The target is bacterial translation initiation factor IF-3.

Target sequence: MEVKIISKDFLLNEEIREKEVRVIGSNNEQLGIILTKEALRIAEEKELDLVLIAPTANPPVCKIMDYGKFLYEQSKKEKEARKNQKIVNIKEIRLSPNIEEHDIAIKANNARKFLLDGDKVKVTVRFRGREADYSHVGHDILNSFSSRLEDVCVIEKPAKLEGRNMILILAPKRA

Starting binder: QKFTRKEYDELFARQAEEIAKKYAKRAKGDKERADKLVTKIAQRIFDYFQDHPGASKEEFEEFLRELKREFEKAQ

Structure prediction before any mutation:
């Protein structure tokens, strides 16, 4: 389950329709309440943007800043946060449809280590050819796998056949 | 997990309303001090948003509660 990133641009420059605005300067100085036209002129002189950061305030609040740089830095920070979370948080374990109980136990012990370290575990059974006709086998394998881990995890996503892969996602328990 | 721009605008409006109430009560005849306070609060809210693009709604709401306590103590 992936969090949908909602990106909504602030109103800029000539898009700002209010007559007067409270303005924060590019060095965080307080320029007071001034006409929007004057705020825009100040921003243009500095080769910056007038950004409506608080449209519902009275008067609305604008900040003079480089909006393109702001968007770039926000995007960069978000990509880095998402990458770090993905690398740290989810480990994949693959099971054969023909796996035997001894090997299930071994793979479950590996999953236990990941769960105790705070990682999520994605468990995948991949079917080939006519093996997809035996999806009940995948459910049995994943039930046996997850039953060995009930003390350290919760089921985040129950086992579900997606194409030729049956996928189960386990999350660490939080006390 | 992450909050929307609409949620940001609504939380900002609620904080601006609370500031306006204190402004009317505290700034009898001192409009410049009230304007500086409102501007400072707006700066703090935007800076938090800029510095924490991955913040959850719960984390942002906690920031707002702490901010409100700071300004209430400054009375």
């Amino acid at each position: 389950m992936e969090v949908k990133i909602i990106s909504k641009d602030f109103l800029l420059n000539e898009e700002i329709r209010e007559k007067e605005v409270r303005v924060i300067g590019s060095n965080n100085e307080q320029l007071g309440i001034i006409l929007t036209k004057e705020a825009l002129r100040i921003a243009e002189e500095k080769e910056l943007d007038l950004v409506l950061i608080a449209p519902t305030a009275n008067p609305p609040v604008c900040k003079i800043m480089d909006y393109g740089k702001f968007l770039y830095e926000q995007s960069k920070k978000e990509k880095e946060a998402r990458k770090n979370q993905k690398i740290v948080n989810i480990k994949e374990i693959r099971l054969s449809p023909n796996i035997e109980e001894h090997d299930i136990a071994i793979k479950a012990n590996n999953a236990r280590k990941f769960l105790l370290d705070g990682d999520k575990v994605k468990v995948t059974v991949r079917f080939r050819g006519r093996e997809a006709d035996y999806s009940h086998v995948g459910h049995d394998i994943l039930n046996s796998f997850s039953s060995r881990l009930e003390d350290v995890c919760v089921i985040e996503k129950p086992a579900k056949l997606e194409g030729r892969n049956m996928i189960l996602i386990l999350a660490p328990k939080r006390a | 997990q992450k909050f929307t721009r609409k949620e940001y605008d609504e939380l900002f409006a609620r904080q601006a309303e609370e500031i306006a109430k204190k402004y009317a009560k505290r700034a009898k005849g001192d409009k410049e001090r009230a304007d500086k306070l409102v501007t400072k609060i707006a700066q703090r809210i935007f800076d938090y948003f800029q510095d924490h693009p991955g913040a959850s709604k719960e984390e942002f709401e906690e920031f707002l509660r702490e901010l409100k306590r700071e300004f209430e103590k400054a009375q």

Every structure described here, and every gain, loss or tie, is a computational estimate rather than a measurement.

## Round 1: Q1A/K2R/R5Y/F46L

Binder Gln1 and Lys2 have no lasting contacts. Arg5 meets target Lys8, Asp9 and Phe10, while Phe46 nestles among target Phe10, Ile53, Lys63, Met65 and Phe70.

These swaps make little difference to predicted complex formation, so the starting design remains the current lead. In a shifted pose, Tyr5 touches target Asp9 and Phe10, and Leu46 keeps only target Phe10, Ile53 and Phe70. New hydrogen bonds to target Thr56 and Lys63 may offset the losses.

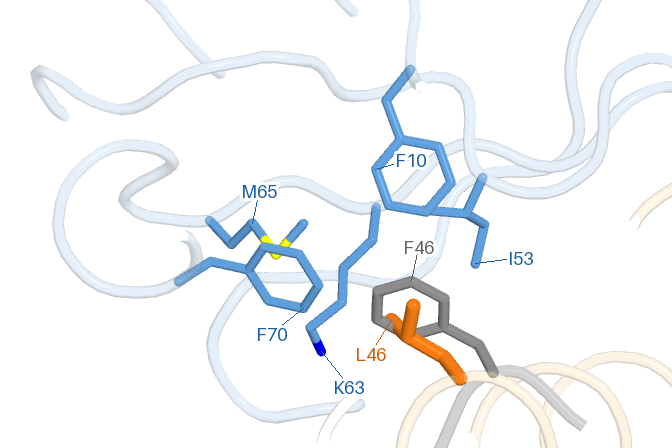
F46L, with the old side chain in gray, the new one in orange, and target Phe10, Ile53, Lys63, Met65 and Phe70 in blue. These views use one predicted model apiece and draw its polar contacts as dashes; a bond that most other predictions lack is treated as absent in the text.

## Round 2: T39Y/Q43T

On the binder's second helix, Thr39 touches target Arg22, Ile24 and Gln30, and Gln43 touches target Ile24 and Asn28.

The variant's computed affinity is on par with the current lead, which stays. Tyr39 adds target Val23 and a hydrogen bond to the Gly32 backbone, but Thr43 only grazes its partners. The pose shifts and binder Asp35 loses its hydrogen bond to target Arg22, so gains and losses probably cancel.

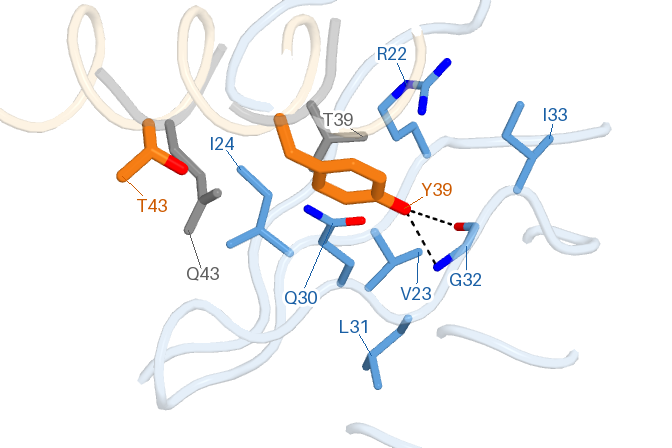
T39Y/Q43T beside target Arg22, Val23, Ile24, Gln30 and Gly32.

## Round 3: D9F/A16Q/A20I/T39S

On the binder's first helix, Asp9 contacts target Pro55 and Thr56, while Ala16 and Ala20 lack steady partners. Thr39 lies against target Arg22, Ile24 and Gln30.

Together, the swaps are a large improvement for predicted binding, and this variant becomes the current lead. The pose shifts, bringing Phe9 onto target Asp9 and Phe10, and Ile20 onto target Ala57. Gln16 hydrogen-bonds to the target's Ile53 backbone, and Ser39 to target Gln30. Longer side chains plausibly engage the first helix more fully, though no swap can be credited alone.

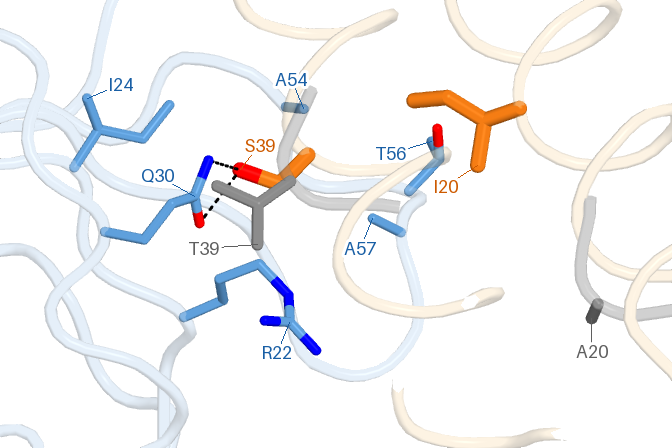
T39S and A20I with target Arg22, Ile24, Gln30, Ala54, Thr56 and Ala57.

## Round 4: Q43D/D47E

Binder Gln43 touches target Ile24 and hydrogen-bonds to Asn28. One turn along the binder's helix, Asp47 forms a salt bridge with target Lys63.

Predicted binding moves neither up nor down, and the swaps are dropped. Both new acids pair with target Lys63, but the hydrogen bond to Asn28 disappears, suggesting an even trade of polar interactions.

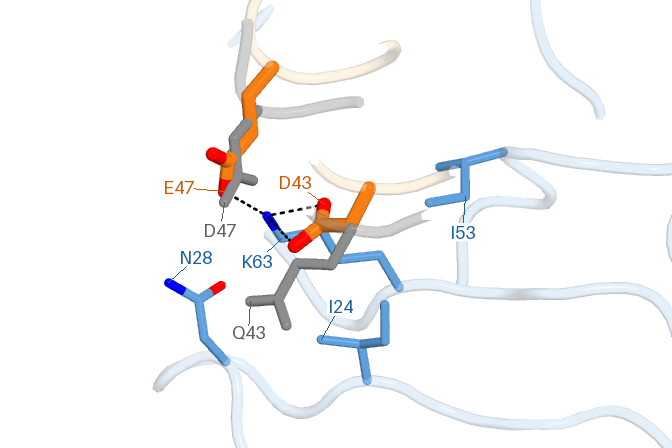
Q43D/D47E near target Ile24, Asn28, Ile53 and Lys63.

## Round 5: Q43R/F49I

Binder Gln43 faces target Ile24 and Asn28. Phe49, late in the second helix, rests on target Phe10 and makes a backbone hydrogen bond to target Gln74.

The consequence for modelled complex formation is a large loss. The variant cannot be placed reliably, so its contacts are unknown. Arginine may be repelled by target Lys63, and isoleucine may cover target Phe10 less well than an aromatic ring.

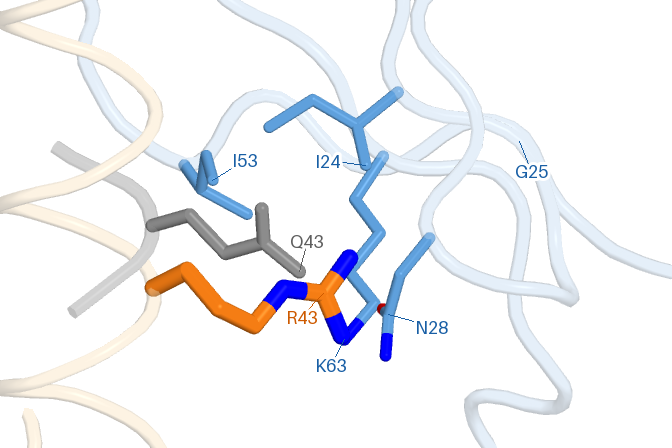
Q43R laid onto the earlier design's pose, near target Ile24, Asn28, Ile53 and Lys63.

## Round 6: P53V/G54D

In a binder loop, Pro53 leans on the target helix bearing Gln74, Lys77 and Glu78, while Gly54 just brushes target Ala81.

In silico, affinity roughly matches the current lead, which is kept. Val53 gives up target Glu78, Asp54 settles against target Ala81, and binder Arg5 loses a salt bridge to target Asp9. These changes appear to balance.

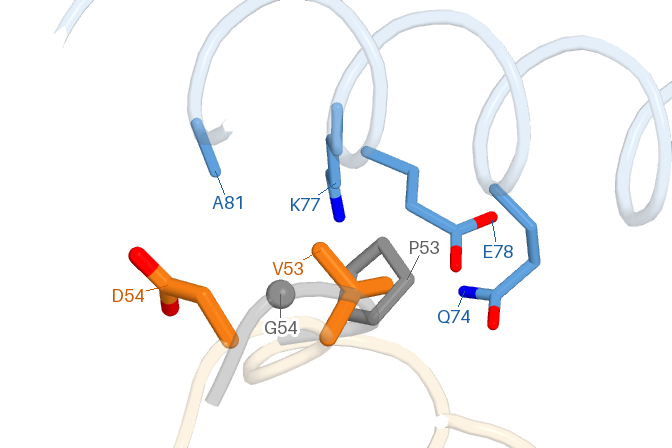
P53V/G54D alongside target Gln74, Lys77, Glu78 and Ala81.

## Round 7: A42I/Q43L

Midway along the binder's second helix, Ala42 lightly touches target Ile53, Ala54 and Val61, and Gln43 hydrogen-bonds to target Asn28.

The pair is a major setback for predicted binding. Ile42 presses against target Ile53 and Ala54, and Leu43 reaches target Ile24 and Asn28 without the hydrogen bond. Binder Ser39 leaves target Arg22, and Asp47 loses its bridge to target Lys63. Added bulk may wedge the helix away from its polar partners.

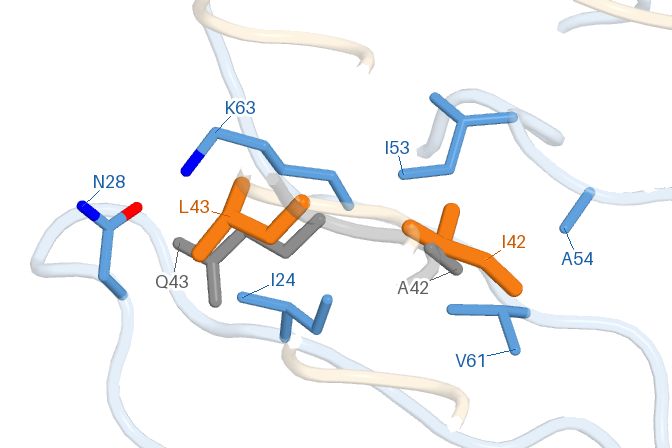
A42I/Q43L among target Ile24, Asn28, Ile53, Ala54 and Val61.

## Round 8: Q1V/F46I

Binder Gln1 has no regular partner, whereas Phe46 occupies the largely hydrophobic patch around target Phe10, Ile53, Met65 and Phe70.

Predicted binding heads sharply downward, and no trustworthy pose emerges. Position 46 is the likelier cause. Leucine was tolerated there in the starting design, so isoleucine's branching near the backbone, or the current lead's different pose, may matter.

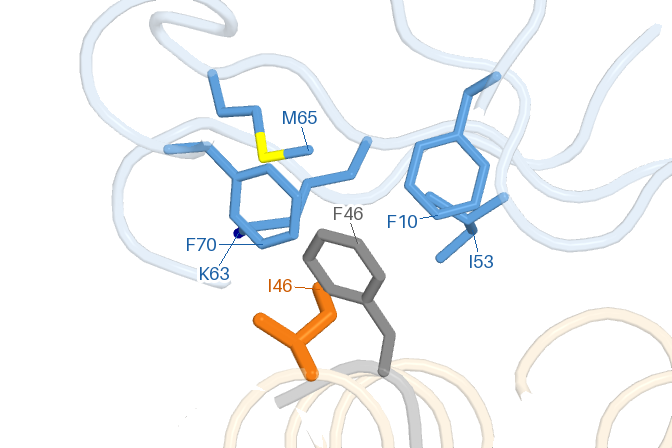
F46I with target Phe10, Ile53, Lys63, Met65 and Phe70.

## Round 9: D35Y/F46Y

Binder Asp35, early in the second helix, skims target Arg22 and Ile33. Phe46 sits in the same hydrophobic patch.

Computed complex formation suffers a large loss, leaving the binder's placement uncertain. Tyr46 might bury a hydroxyl without a partner, and Tyr35 removes a negative charge near target Arg22. Either could be responsible.

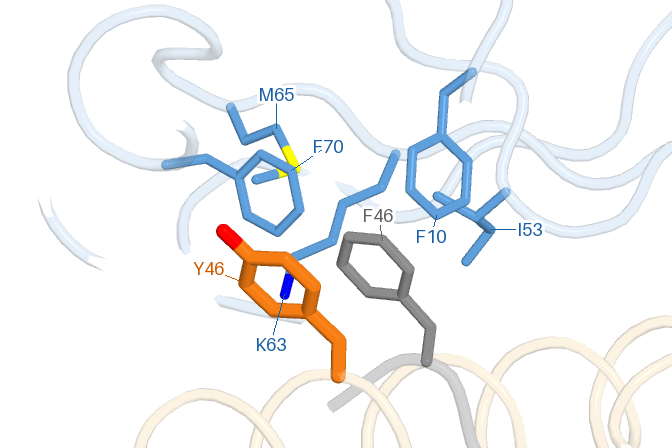
F46Y overlaid on the earlier design's pose, with target Phe10, Ile53, Lys63, Met65 and Phe70.

## Round 10: Q1F/F9R

Binder Gln1 makes no persistent contact, while Phe9 lies against target Asp9 and Phe10.

Modelled affinity declines relative to the current lead. Phe1 finds no partner, and Arg9 touches target Asp9 without forming a salt bridge. Losing the aromatic contact with target Phe10 is the likely cost.

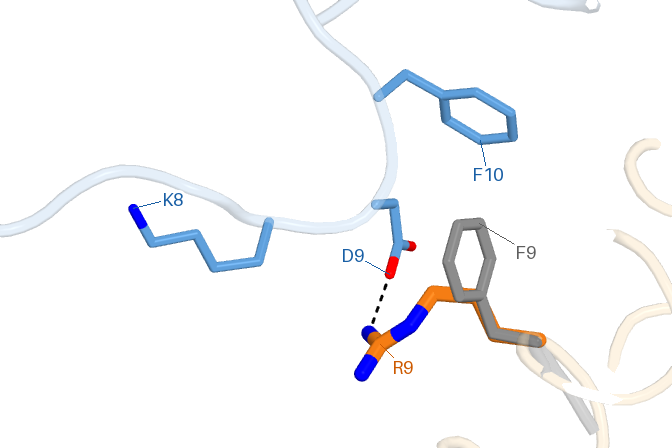
F9R beside target Lys8, Asp9 and Phe10.

## Round 11: F12M/E17R/S39L/Q50L

Binder Phe12, Glu17 and Gln50 touch target Phe10, Thr56 and Phe70, respectively. Ser39 meets target Arg22 and hydrogen-bonds to Gln30.

In this binder, the set is a severe setback for predicted binding. Those partners remain, and Leu39 adds target Ile24 and Val61 but cannot keep the hydrogen bond. Binder Ile20 leaves target Ala57, and the salt bridge to target Lys63 breaks. Those losses may outweigh the extra packing. Size at position 39 is an incomplete explanation, since tyrosine was tolerated earlier.

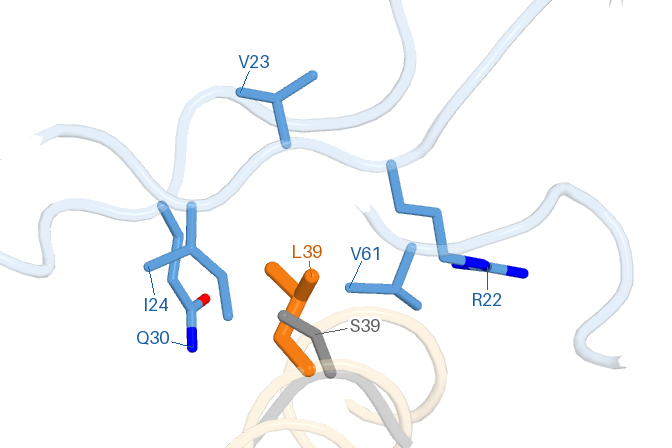
S39L among target Arg22, Val23, Ile24, Gln30 and Val61.

## Round 12: A24E/K36R

Binder Ala24, late in the first helix, has no stable contact, and Lys36 only grazes target Arg22.

Predicted binding moves upward, and both swaps join the current lead. Glu24 forms a salt bridge with target Arg22 and a hydrogen bond to the target's Asn58 backbone, while Arg36 merely brushes target Gln30. The new polar links may outweigh binder Ser39's lost hydrogen bond, although neither swap is tested alone.

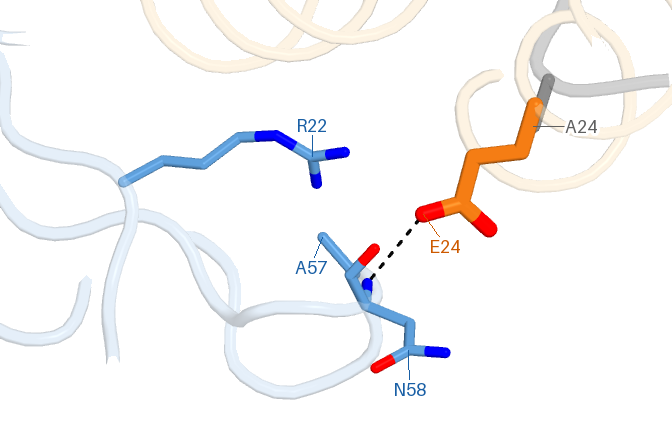
A24E near target Arg22, Ala57 and Asn58.

## Round 13: V38L/F49L

On the binder's second helix, Val38 rests against target Arg22, and Phe49 against target Phe10.

The result for predicted complex formation is a large loss, with no dependable pose to inspect. As in round 5, the ring at position 49 is gone, which suggests it matters, though the larger Leu38 could also interfere.

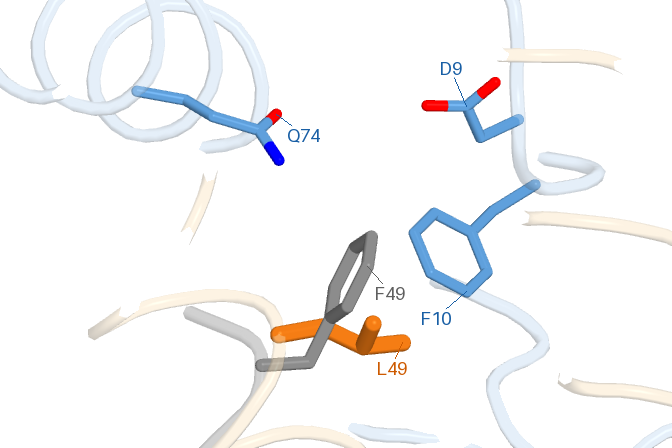
F49L with target Asp9, Phe10 and Gln74.

## Round 14: A13M/A34Q

Binder Ala13, on the first helix, has no steady partner, and Ala34, on the second, only skims target Arg22.

Computed affinity improves, making this variant the current lead. Met13 reaches target Pro55, Gln34 remains marginal, and binder Arg5 gains contact with target Glu78. A flexible, nonpolar methionine suits a proline ring and may contribute, though the gain belongs to the pair.

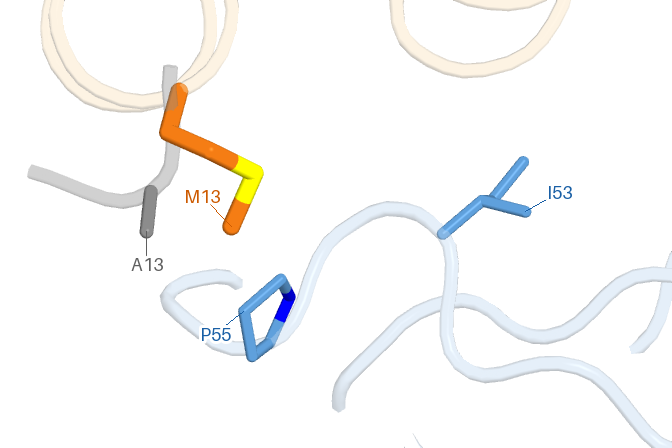
A13M beside target Ile53 and Pro55.

## Round 15: R5V/D35E/Q43D/F49L

Binder Arg5 forms a salt bridge with target Asp9 and also meets target Gln74 and Glu78. Asp35 pairs with target Arg22, Gln43 touches target Ile24 and Asn28, and Phe49 covers target Phe10.

The combination is a heavy setback for predicted binding, and the pose is unresolved. Valine cannot replace arginine's polar links, and the Phe49 ring is again missing. Both are likelier causes than Asp43, which was tolerated in round 4.

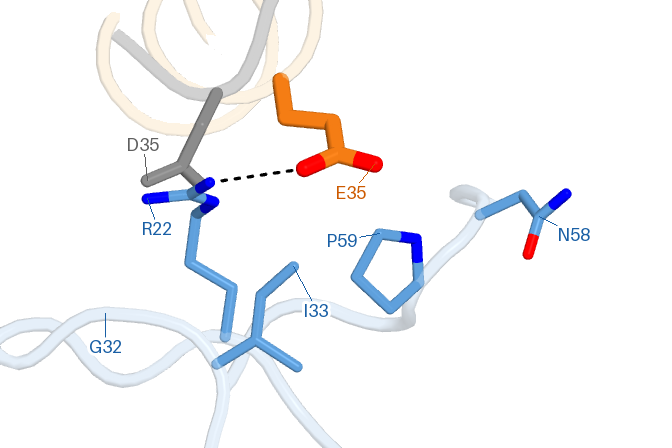
D35E near target Arg22, Gly32, Ile33, Asn58 and Pro59.

## Round 16: P53V/K57R

Binder Pro53 contacts target Gln74, Lys77 and Glu78. Lys57, on the binder's third helix, has no lasting target contact.

Predicted binding goes down, so the current lead stands. Val53 keeps the same partners and Arg57 gains none, so local contacts do not explain the decline. Indirect effects may: binder Asp47 loses its bridge to target Lys63, and Arg5 leaves target Glu78.

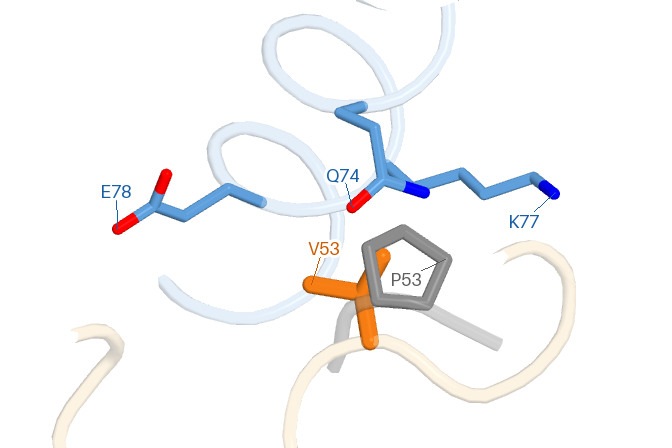
P53V alongside target Gln74, Lys77 and Glu78.

## What the predictions favor

The best design is the round 14 variant, carrying D9F/A13M/A16Q/A20I/A24E/A34Q/K36R/T39S. It has a confidently modelled interface and is predicted to bind far better than the start.

Final binder: QKFTRKEYFELFMRQQEEIIKKYEKRAKGDKERQDRLVSKIAQRIFDYFQDHPGASKEEFEEFLRELKREFEKAQ

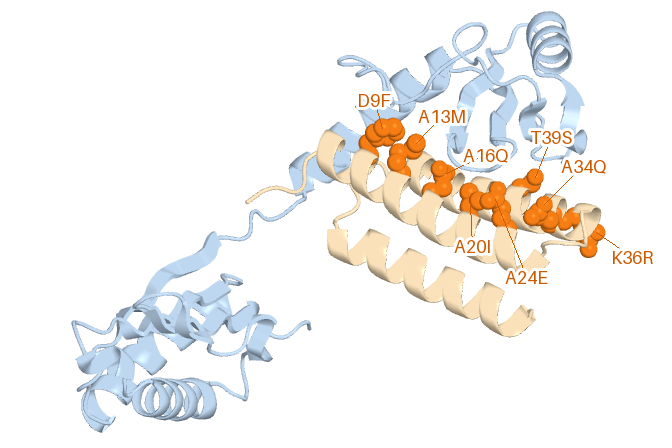
The whole final complex, with the target in pale blue, the binder in pale orange and side chains that differ from the start as orange spheres.

The predictions favor an aromatic core: binder Phe9, Phe12, Phe46 and Phe49 gather around target Phe10, with Phe46 also reaching target Ile53, Met65 and Phe70. Along the first helix, they favor side chains long enough to reach the target stretch from Ile53 to Asn58. Binder Met13 and Ile20 provide nonpolar contact, while Gln16 and Glu24 hydrogen-bond to the target backbone.

Around that core, complementary charges fit: binder Arg5, Asp35, Asp47 and Asp51 pair with target Asp9, Arg22, Lys63 and Lys77, respectively. In this pose, the models prefer small residues at binder positions 39 and 42, and glutamine or a shorter polar residue at 43.

Because swaps always came in groups, the warnings are inferences. The predictions argue against replacing binder Phe49, putting arginine at 9, putting isoleucine or tyrosine at 46, or adding hydrophobic bulk midway along the second helix at the expense of hydrogen bonds and the salt bridge to target Lys63.